The target is a bacterial pleckstrin homology domain-containing protein from Microbacteriaceae.

Target sequence: MAQITRDGSDAVVTLSVFEKVEGLLASTRFSLSNVTSVEVLDDAHEQIKGWGRDFKLAGRYVPDTTAVGTFRNGEERGITLALVHSDTPRGLRIELSGEPYSRVVIGLADPETTKAEVFDD

Starting nanobody, numbered, like the target, sequentially from its first residue: QVQLQESGGGLVQAGGSLRLSCAVSGSFSSILGTGWYRQAPGKQREFVASINSGGSINYRDSVKGRFTISRDNAKNTVYLQMNSLKPEDTAVYYCNAVVYRYDSNGPLGDYWGQGTQVTVSS

The predicted pose of the binder on its target:
């Protein structure tokens, strides 16, 4: 049940206790000026499918069910923070530059509203 | 901060072997993963091999069976044993490490070495 909210010029990703434990993660923050794109996902699991098992650095990956953790972006440079659960398959893909993560894939109940509230001016 | 020092590159004839080393030093709590990438002149950088915190290993298909990644956790060093080298393996090889800097869960750091040249002649 990770949430993403705006705090001034930053986005704040607040993790549940389950996500912190299962993913070996802490809540994180990134600058909105470092966001290069935000895309609504009809199925966030598809972003990790096919390479998540092979490129998991830490956390939990169960195909089409759970992707919570830190993943290398396959052949690409960069690191994905994944926060995807079976009961929230829709979400956002957030691309970043100049941050430790190059991508955040987060499952959300209402990704369109979250995108507008956090990322739109 | 965190430094990556590569060594072991050089000139070798086709069919030969080289062993690359990469030592990870500096201020960090734990290593989530280490790996090797390579870039030939005029080409994009490509993945070669990796090993993660749990010991899972992944290879680029074109090097499977010829290259072996390993690590020494006591020395924070990752190795790439390259056997049966081919001219197409010629590239600058870069070491990468992804770490947690303070605690076992963050903040994340993604660090790269300066590269070591591998040249395979026919």
């Amino acid at each position: 049940m990770a949430q993403i909210t705006r705090d001034g010029s930053d986005a704040v990703v607040t993790l549940s206790v389950f996500e912190k434990v299962e993913g070996l993660l802490a809540s994180t923050r990134f600058s909105l000026s470092n966001v290069t794109s935000v895309e609504v996902l009809d199925d966030a699991h598809e972003q990790i499918k096919g390479w998540g098992r092979d490129f998991k650095l830490a956390g939990r990956y169960v195909p089409d069910t759970t992707a919570v953790g830190t993943f290398r972006n396959g052949e690409e440079r960069g690191i994905t923070l994944a926060l995807v659960h079976s009961d929230t398959p829709r979400g956002l893909r957030i691309e970043l530059s100049g941050e430790p993560y190059s991508r955040v894939v987060i499952g959300l109940a209402d990704p369109e509203t979250t995108k507008a509230e956090v990322f739109d001016d | 901060q965190v430094q990556l020092q590569e060594s072991g590159g050089g000139l070798v004839q086709a069919g030969g072997s080289l062993r690359l080393s990469c030592a990870v030093s500096g201020s960090f709590s734990s290593i989530l993963g280490t790996g090797w990438y390579r870039q030939a002149p005029g080409k994009q950088r490509e993945f070669v091999a990796s090993i993660n915190s749990g010991g899972s290993i992944n290879y680029r298909d074109s090097v499977k069976g010829r290259f072996t990644i390993s690590r020494d956790n006591a020395k924070n060093t990752v190795y790439l044993q390259m056997n049966s080298l081919k001219p197409e393996d010629t590239a600058v090889y870069y070491c990468n490490a992804v770490v947690y800097r303070y605690d076992s869960n963050g903040p994340l750091g993604d660090y790269w070495g300066q590269g070591t040249q591998v040249t395979v002649s026919s």

The structures described here and the verdicts on binding alike come from a structure prediction model; nothing has been measured in a laboratory.

Taking the starting nanobody as the baseline, what happens when aspartate 110 is mutated to isoleucine? Asp110 sits in CDR3, the third binding loop, and rests against the target's Ile79. The mutation swaps a negative charge for a greasy side chain beside another greasy one. It is computed to be strongly unfavorable, so the baseline stands. The model settles on no dependable pose, leaving the contacts of Ile110 unknown. Losing the negative charge, at a site where the target presents arginines, is a likely reason.

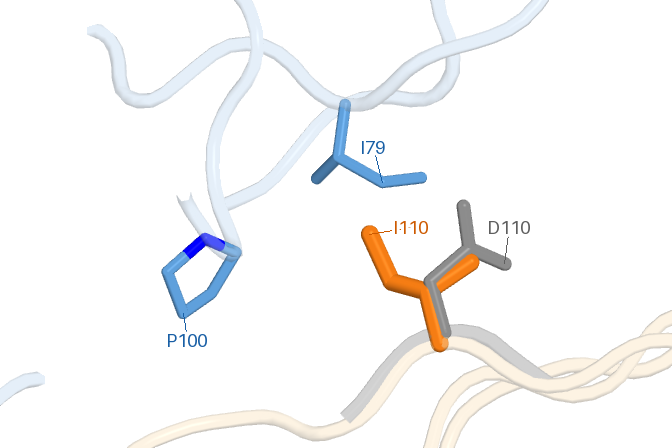
Aspartate 110 to isoleucine, with the old side chain in gray, the new one in orange and target residues Ile79 and Pro100 in blue. The close-ups each come from a single predicted structure, whose polar contacts are dashed; the text goes by what most predictions agree on, which may be fewer bonds.

Can the baseline take three mutations at once: leucine 32 to glutamate, asparagine 105 to alanine and leucine 108 to phenylalanine? Leu32, in CDR1, covers the target's Leu57, Ala58 and Thr70. Asn105, in CDR3, uses its side chain to hydrogen-bond to the backbone of target Leu25, packs against that residue, and pairs backbone to backbone with target Ala26. Leu108, also in CDR3, lies against target Thr70, Ile79, Pro100 and Tyr101. Together the changes are computed to be strongly unfavorable, and the baseline is kept. No trustworthy pose emerges to show the new contacts. A charged glutamate facing leucine and alanine may contribute, but the mutant cannot separate the three effects.

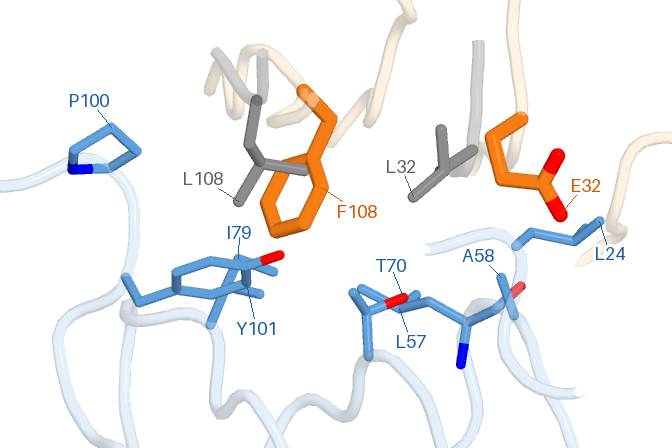
Leucine 108 to phenylalanine and leucine 32 to glutamate, shown near target residues Leu57, Ala58, Thr70, Ile79, Pro100 and Tyr101.

What if serine 53 becomes isoleucine, asparagine 96 becomes tyrosine and valine 98 becomes histidine? In the baseline, Ser53 of CDR2 hydrogen-bonds through its side chain to the backbone of target Leu57. Asn96 of CDR3 hydrogen-bonds to target Arg72, while Val98, in the same loop, nestles against target Leu57 and Ile79. This mutant is computed to be strongly unfavorable and is dropped. Its interface cannot be read, because the predicted pose is unreliable. One plausible factor is that isoleucine cannot replace serine's side-chain hydrogen bond, though blame cannot be assigned within the trio.

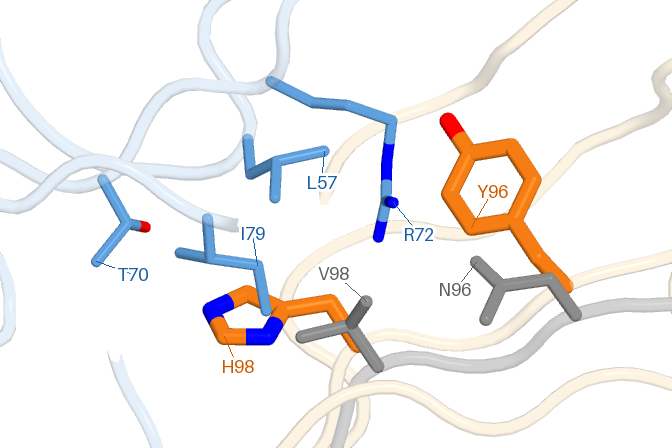
Valine 98 to histidine and asparagine 96 to tyrosine, with target residues Leu57, Thr70, Arg72 and Ile79.

Does asparagine 58 to isoleucine help or hurt? Asn58 lies in CDR2 and packs on the target's Asp54, so the mutation trades a polar side chain for a nonpolar one next to an acid. It is computed to be essentially neutral, and the baseline remains unchanged. Ile58 turns to target Phe55 instead, where the binder's Ser50 and Asn52 also gain packing. In exchange, the binder's Phe47 loses its packing on target Phe55 and Glu75, and Arg60 loses its salt bridge with Glu75. New greasy contacts on Phe55 may roughly offset those losses.

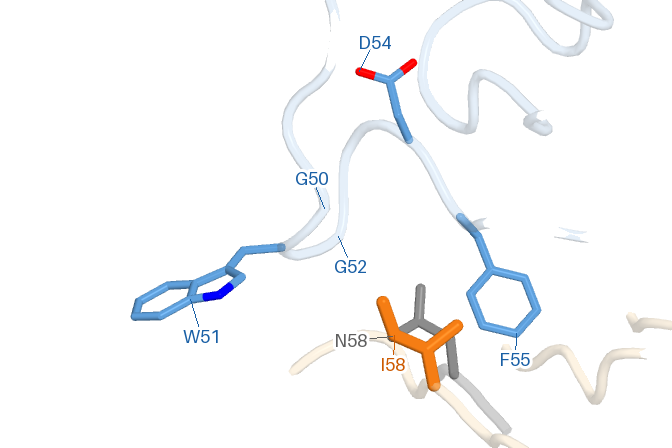
Asparagine 58 to isoleucine, with target residues Asp54 and Phe55 among those drawn.

Could asparagine 52 be replaced by tyrosine? This CDR2 residue hydrogen-bonds through its side chain to the backbone of target Lys56 and packs on target Leu57. Tyrosine is also able to hydrogen-bond, but it is much larger and brings an aromatic ring. The mutation is computed to be strongly unfavorable, and asparagine stays. The model offers no firm pose, so whether any hydrogen bond survives is unknown. The added bulk is a reasonable suspect.

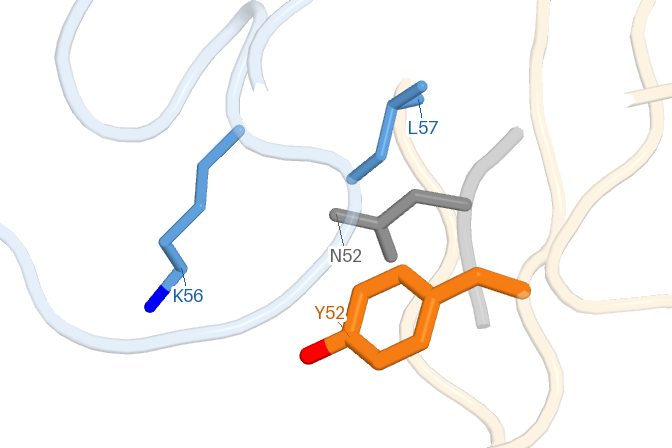
Asparagine 52 to tyrosine, beside target residues Lys56 and Leu57.

What does trimming leucine 108 to valine do? In the baseline, Leu108 reaches target Thr70, Ile79, Pro100 and Tyr101 from CDR3. Valine is equally nonpolar but smaller. The mutation is computed to be favorable, by a clear margin, and Val108 joins the baseline. Val108 keeps its packing on target Pro100 and Tyr101 but gives up Thr70 and Ile79. The contact list alone therefore does not explain the gain; a better fit for the smaller side chain is only a possibility.

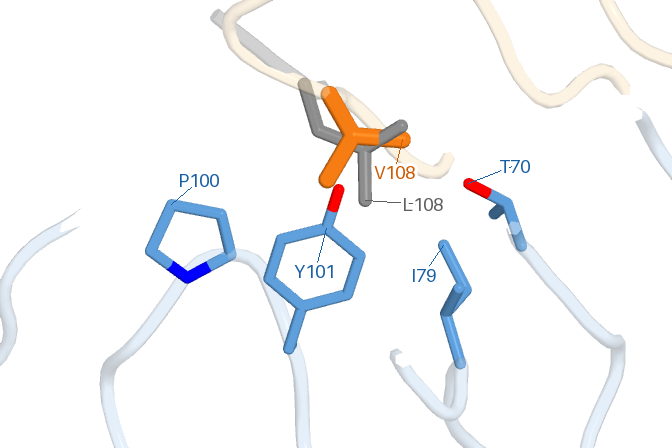
Leucine 108 to valine, with target residues Thr70, Ile79, Pro100 and Tyr101.

With Val108 in place, how does the baseline respond to asparagine 96 to serine, valine 98 to tyrosine and asparagine 105 to arginine? Asn96 still hydrogen-bonds to target Arg72, and Val98 still packs on target Leu57 and Ile79. Asn105 packs on target Leu25 and pairs backbone to backbone with target Ala26. The combination is computed to be strongly unfavorable, and none of it is retained. No clear binding pose is available to compare. A large tyrosine in place of a compact valine may be hard to accommodate, yet the other two mutations could matter as much.

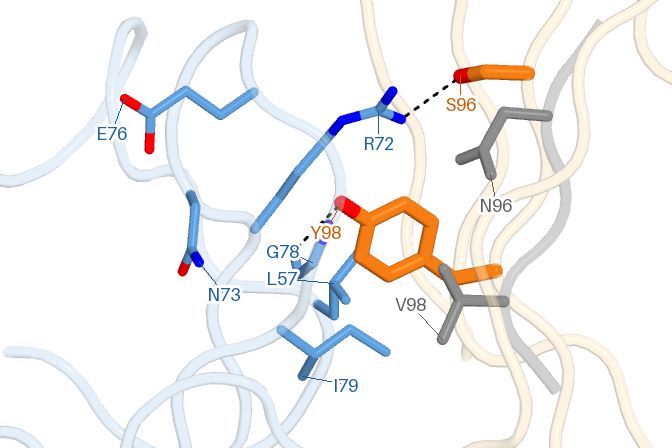
Valine 98 to tyrosine and asparagine 96 to serine, with target residues Leu57, Arg72 and Ile79 among those drawn.

Is proline acceptable at position 110? In the current baseline, Asp110 forms a salt bridge with target Arg72 as well as packing on target Ile79. Proline carries no charge. Mutating aspartate 110 to proline is computed to be strongly unfavorable, so the aspartate remains. The mutant's own contacts stay unresolved for want of a confident pose. Loss of the charge that pairs with Arg72 is the simplest inference.

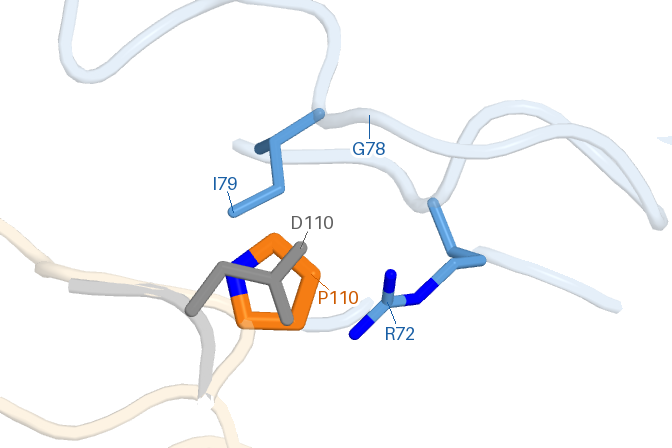
Aspartate 110 to proline, with target residues Arg72, Gly78 and Ile79.

What if asparagine 52 becomes leucine, a side chain of similar size but without polar groups? The asparagine still hydrogen-bonds to the backbone of target Lys56 and packs on target Leu57. Its replacement is computed to be strongly unfavorable, leaving the baseline as it was. Leu52 makes only glancing contact with target Lys56 and Leu57, and the binder's Val108 loses its packing on target Pro100. Leucine cannot make the side-chain hydrogen bond, which probably costs more than its greasiness returns.

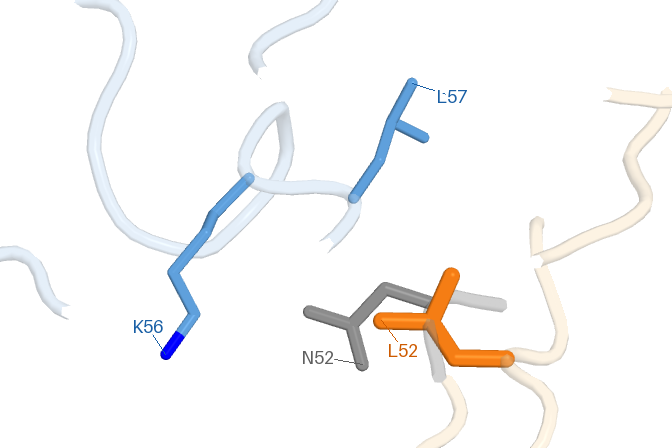
Asparagine 52 to leucine, beside target residues Lys56 and Leu57.

How does the baseline fare with leucine 32 to isoleucine, serine 50 to glycine and tyrosine 100 to phenylalanine together? Leu32 now packs on target Thr70, Ser50 in CDR2 merely grazes target Asp54, and Tyr100 in CDR3 hydrogen-bonds through its side chain to the backbone of target Leu24. The trio is computed to be favorable, again clearly, and all three mutations enter the baseline. Ile32 keeps the Thr70 contact, Gly50 has no lasting contact, and Phe100 packs on target Leu24 in place of the hydrogen bond. Elsewhere, the backbone of binder Thr34 gains a hydrogen bond to target Arg72 and Asn105 gains packing on Leu24, while Val108 loses Pro100. Phenylalanine's nonpolar ring suits a leucine, but the gain belongs to the set, not to any one member.

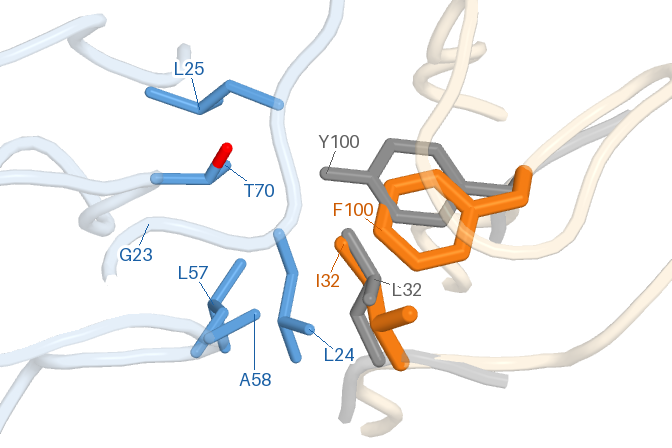
Leucine 32 to isoleucine and tyrosine 100 to phenylalanine, with target residues Leu24, Leu25, Leu57, Ala58 and Thr70 among those drawn.

Would a slightly larger side chain at position 98 fill space better? Valine 98 packs on target Leu57 and Ile79, and the mutation is to isoleucine, which is just as greasy. It is computed to be strongly unfavorable, and valine is kept. Ile98 touches Leu57, Ile79 and also Arg72, but the whole pose shifts. Binder Ile32 gains target Leu57 and Ala58, and Tyr37 gains a hydrogen bond to Arg72. Meanwhile Thr34 loses its backbone hydrogen bond to Arg72, Phe47 loses Phe55, and Asn58 loses Asp54. Even modest extra bulk seems poorly tolerated here.

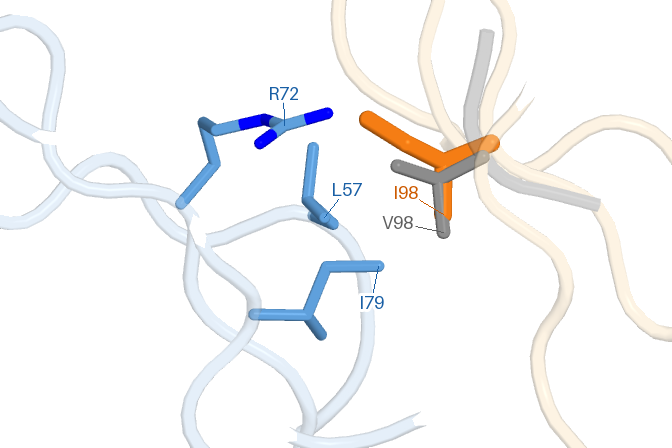
Valine 98 to isoleucine, with target residues Leu57, Arg72 and Ile79.

What follows when glycine 33, in CDR1, becomes phenylalanine? Glycine has no side chain to speak of and only brushes target Leu57 and Arg72, whereas phenylalanine introduces a whole aromatic ring. The mutation is computed to be strongly unfavorable, and glycine stays in the baseline. Phe33 does pack on target Leu57, and Asp110 regains a salt bridge with target Arg72. Against that, the backbone hydrogen bond from Thr34 to Arg72, the side-chain hydrogen bond from Asn52 to the Lys56 backbone, and the packing of Val98 on Ile79 all disappear. The ring's size probably disturbs its neighbors.

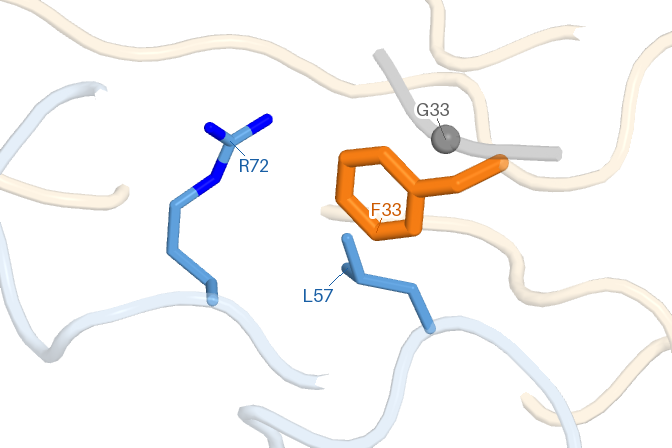
Glycine 33 to phenylalanine, with target residues Leu57 and Arg72.

Now that its surroundings have changed, does position 108 prefer leucine again? Val108 currently packs on target Tyr101 alone. The mutation of valine 108 to leucine is computed to be strongly unfavorable, so valine holds its place. Leu108 recovers packing on target Ile79 and Pro100 while keeping Tyr101, and binder residues Ile32 and Asn52 pick up contacts too. However, Thr34 loses its backbone hydrogen bond to target Arg72, and Phe47 loses both its packing on Phe55 and its backbone hydrogen bond to Glu75. The larger side chain may win local contact at the expense of the wider interface.

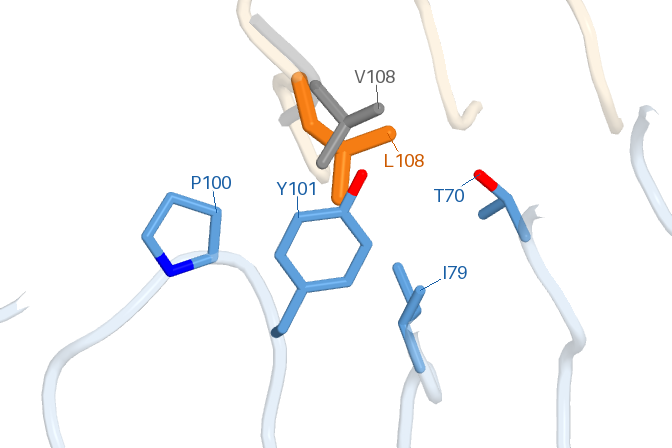
Valine 108 to leucine, with target residues Thr70, Ile79, Pro100 and Tyr101.

What of glycine 33 to leucine, threonine 34 to isoleucine and phenylalanine 100 to tyrosine? Gly33 barely meets target Leu57 and Arg72; Thr34 hydrogen-bonds to Arg72 through its backbone; Phe100 packs on target Leu24. As a group, these mutations are computed to be strongly unfavorable, and the baseline is untouched. With no reliable pose, the fate of each contact is unknown. Bulk added at glycine 33 may be part of the problem, though the three effects remain tangled.

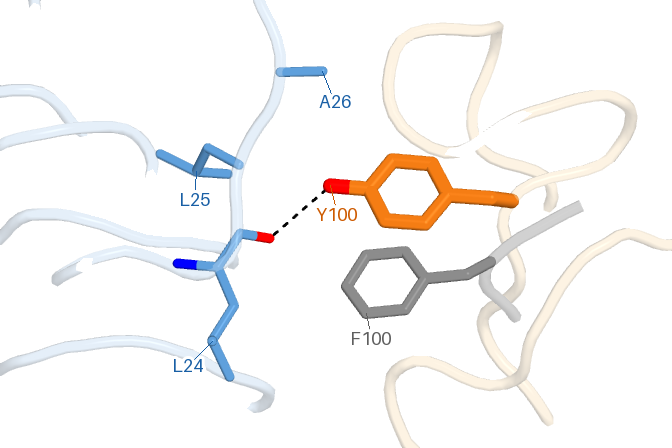
Phenylalanine 100 to tyrosine, with target residues Leu24, Leu25 and Ala26.

Can isoleucine 32 to glutamate, asparagine 58 to tyrosine and valine 98 to methionine work together? Ile32 packs on target Thr70, Asn58 on target Asp54, and Val98 on target Leu57 and Ile79. This mutant is computed to be strongly unfavorable and is set aside. Nothing can be said about its new contacts, since the predicted pose is not dependable. Placing a charge where a nonpolar side chain sat is a likely cost, without being a proven cause.

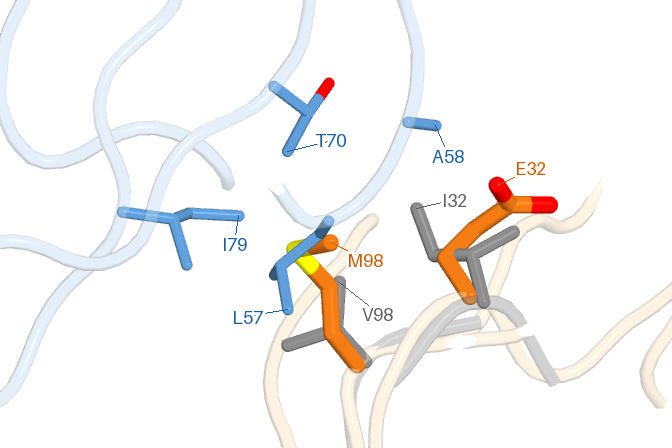
Valine 98 to methionine and isoleucine 32 to glutamate, with target residues Leu57, Ala58, Thr70 and Ile79.

What if isoleucine 32 returns to leucine while phenylalanine 100 becomes arginine and asparagine 105 becomes proline? Ile32 packs on target Thr70 and Phe100 on target Leu24. Asn105 packs on target Leu24 and Leu25, hydrogen-bonds through its side chain to the Leu25 backbone, and pairs with Ala26 backbone to backbone. The set is computed to be strongly unfavorable, and the baseline is retained. Leu32 moves to target Ala58, Arg100 hydrogen-bonds to the backbone of Leu24, and Pro105 keeps only packing on Leu25. Binder Arg45 gains packing on target Arg77, but Thr34, Ser53 and Asn58 lose their contacts with Arg72, Leu57 and Asp54, the one at Ser53 being a backbone pairing. Proline's lack of a polar side chain fits the lost Leu25 hydrogen bond, but cannot be held solely responsible.

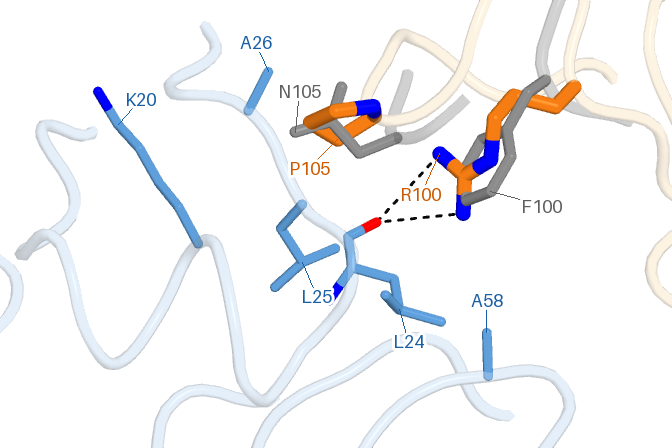
Asparagine 105 to proline and phenylalanine 100 to arginine, with target residues Leu24, Leu25 and Ala26 among those drawn.

How about isoleucine 32 to leucine, glycine 35 to leucine and phenylalanine 100 to isoleucine? Ile32 packs on target Thr70, Gly35 in CDR1 only skims target Arg72, and Phe100 packs on target Leu24. The mutant is computed to be strongly unfavorable, so none of its changes carry over. Leu32 spreads over target Leu57, Ala58 and Thr70, and Leu35 packs on Phe55 and Arg72, but Ile100 finds no steady partner. Asn52 and Asn58 gain Phe55, and Asp110 gains a salt bridge with Arg72. Lost are the backbone hydrogen bonds of Thr34 to Arg72 and Ser53 to Leu57, and the packing of Phe47 on Phe55. Bulk at glycine 35 may force some of this rearrangement.

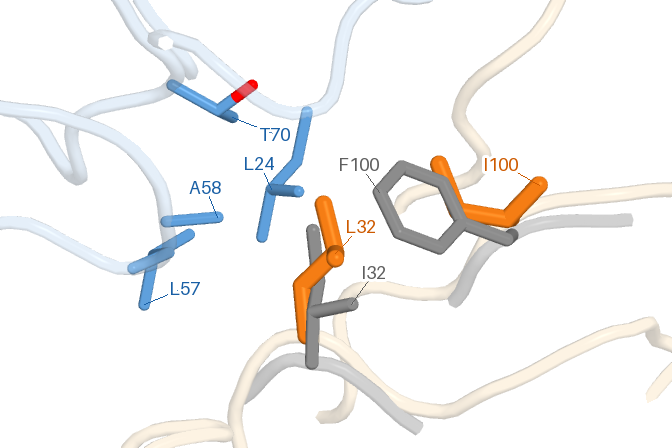
Isoleucine 32 to leucine and phenylalanine 100 to isoleucine, with target residues Leu24, Leu57, Ala58 and Thr70.

And isoleucine 32 to tryptophan, asparagine 58 to threonine and asparagine 96 to aspartate? Ile32 packs on target Thr70, Asn58 on target Asp54, and Asn96 hydrogen-bonds to target Arg72. The combination is computed to be unfavorable, plainly though not drastically, and the baseline stands. Trp32 covers target Leu24, Ala58 and Thr70; Thr58 adds a side-chain hydrogen bond to the Asp54 backbone; Asp96 forms a salt bridge with Arg72, to which binder Tyr37 also hydrogen-bonds. Yet Asn105 loses its packing on Leu24 and Leu25 and its side-chain hydrogen bond to the Leu25 backbone. The large tryptophan may crowd that area, but the contacts do not settle which mutation is at fault.

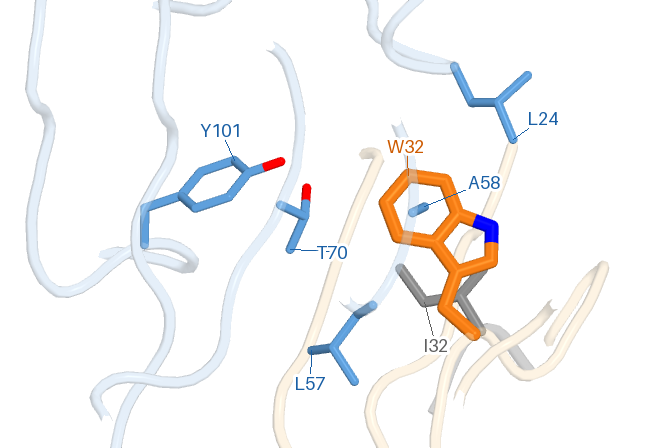
Isoleucine 32 to tryptophan, with target residues Leu24, Leu57, Ala58, Thr70 and Tyr101.

The best design overall is therefore the baseline carrying leucine 32 to isoleucine, serine 50 to glycine, tyrosine 100 to phenylalanine and leucine 108 to valine. It is computed to be favorable relative to the starting nanobody, with a confident predicted interface.

Final sequence: QVQLQESGGGLVQAGGSLRLSCAVSGSFSSIIGTGWYRQAPGKQREFVAGINSGGSINYRDSVKGRFTISRDNAKNTVYLQMNSLKPEDTAVYYCNAVVFRYDSNGPVGDYWGQGTQVTVSS

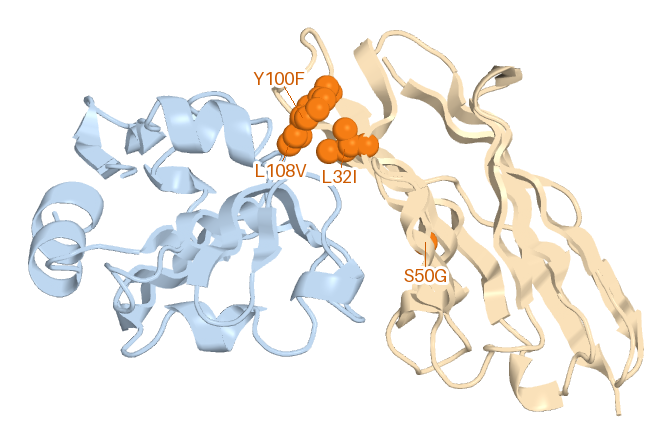
The whole final complex, with the target in pale blue, the binder in pale orange and the side chains that differ from the start as orange spheres.

What does this target want from a binder? The predictions favor compact, nonpolar side chains in the middle of CDR3. Valine at 108 beats leucine in both direct comparisons, and valine at 98 beats isoleucine; larger or polar replacements at 98 appear only in unfavorable combinations. Position 52 favors asparagine, whose side chain reaches the backbone of target Lys56: neither bulky tyrosine nor nonpolar leucine substitutes for it. Position 110 favors aspartate, near target Ile79 and Arg72, over uncharged isoleucine or proline. Glycine 33 is best left small, since phenylalanine there is unfavorable on its own.

Other lessons are softer. Asparagine at 105, against target Leu24, Leu25 and Ala26, and at 96, beside Arg72, looks worth keeping, but their replacements were only tried in company. Isoleucine 32, glycine 50 and phenylalanine 100 are favorable as a set, with their separate shares unknown; glutamate at 32 is a doubtful choice. Position 58 seems more forgiving, as isoleucine there is neutral. Phe47 and Arg60, which both engage target Glu75, were never mutated, so their importance is untested. Above all, the predictions warn against judging a mutation by the contacts it adds: several gain local packing while the wider interface loses more.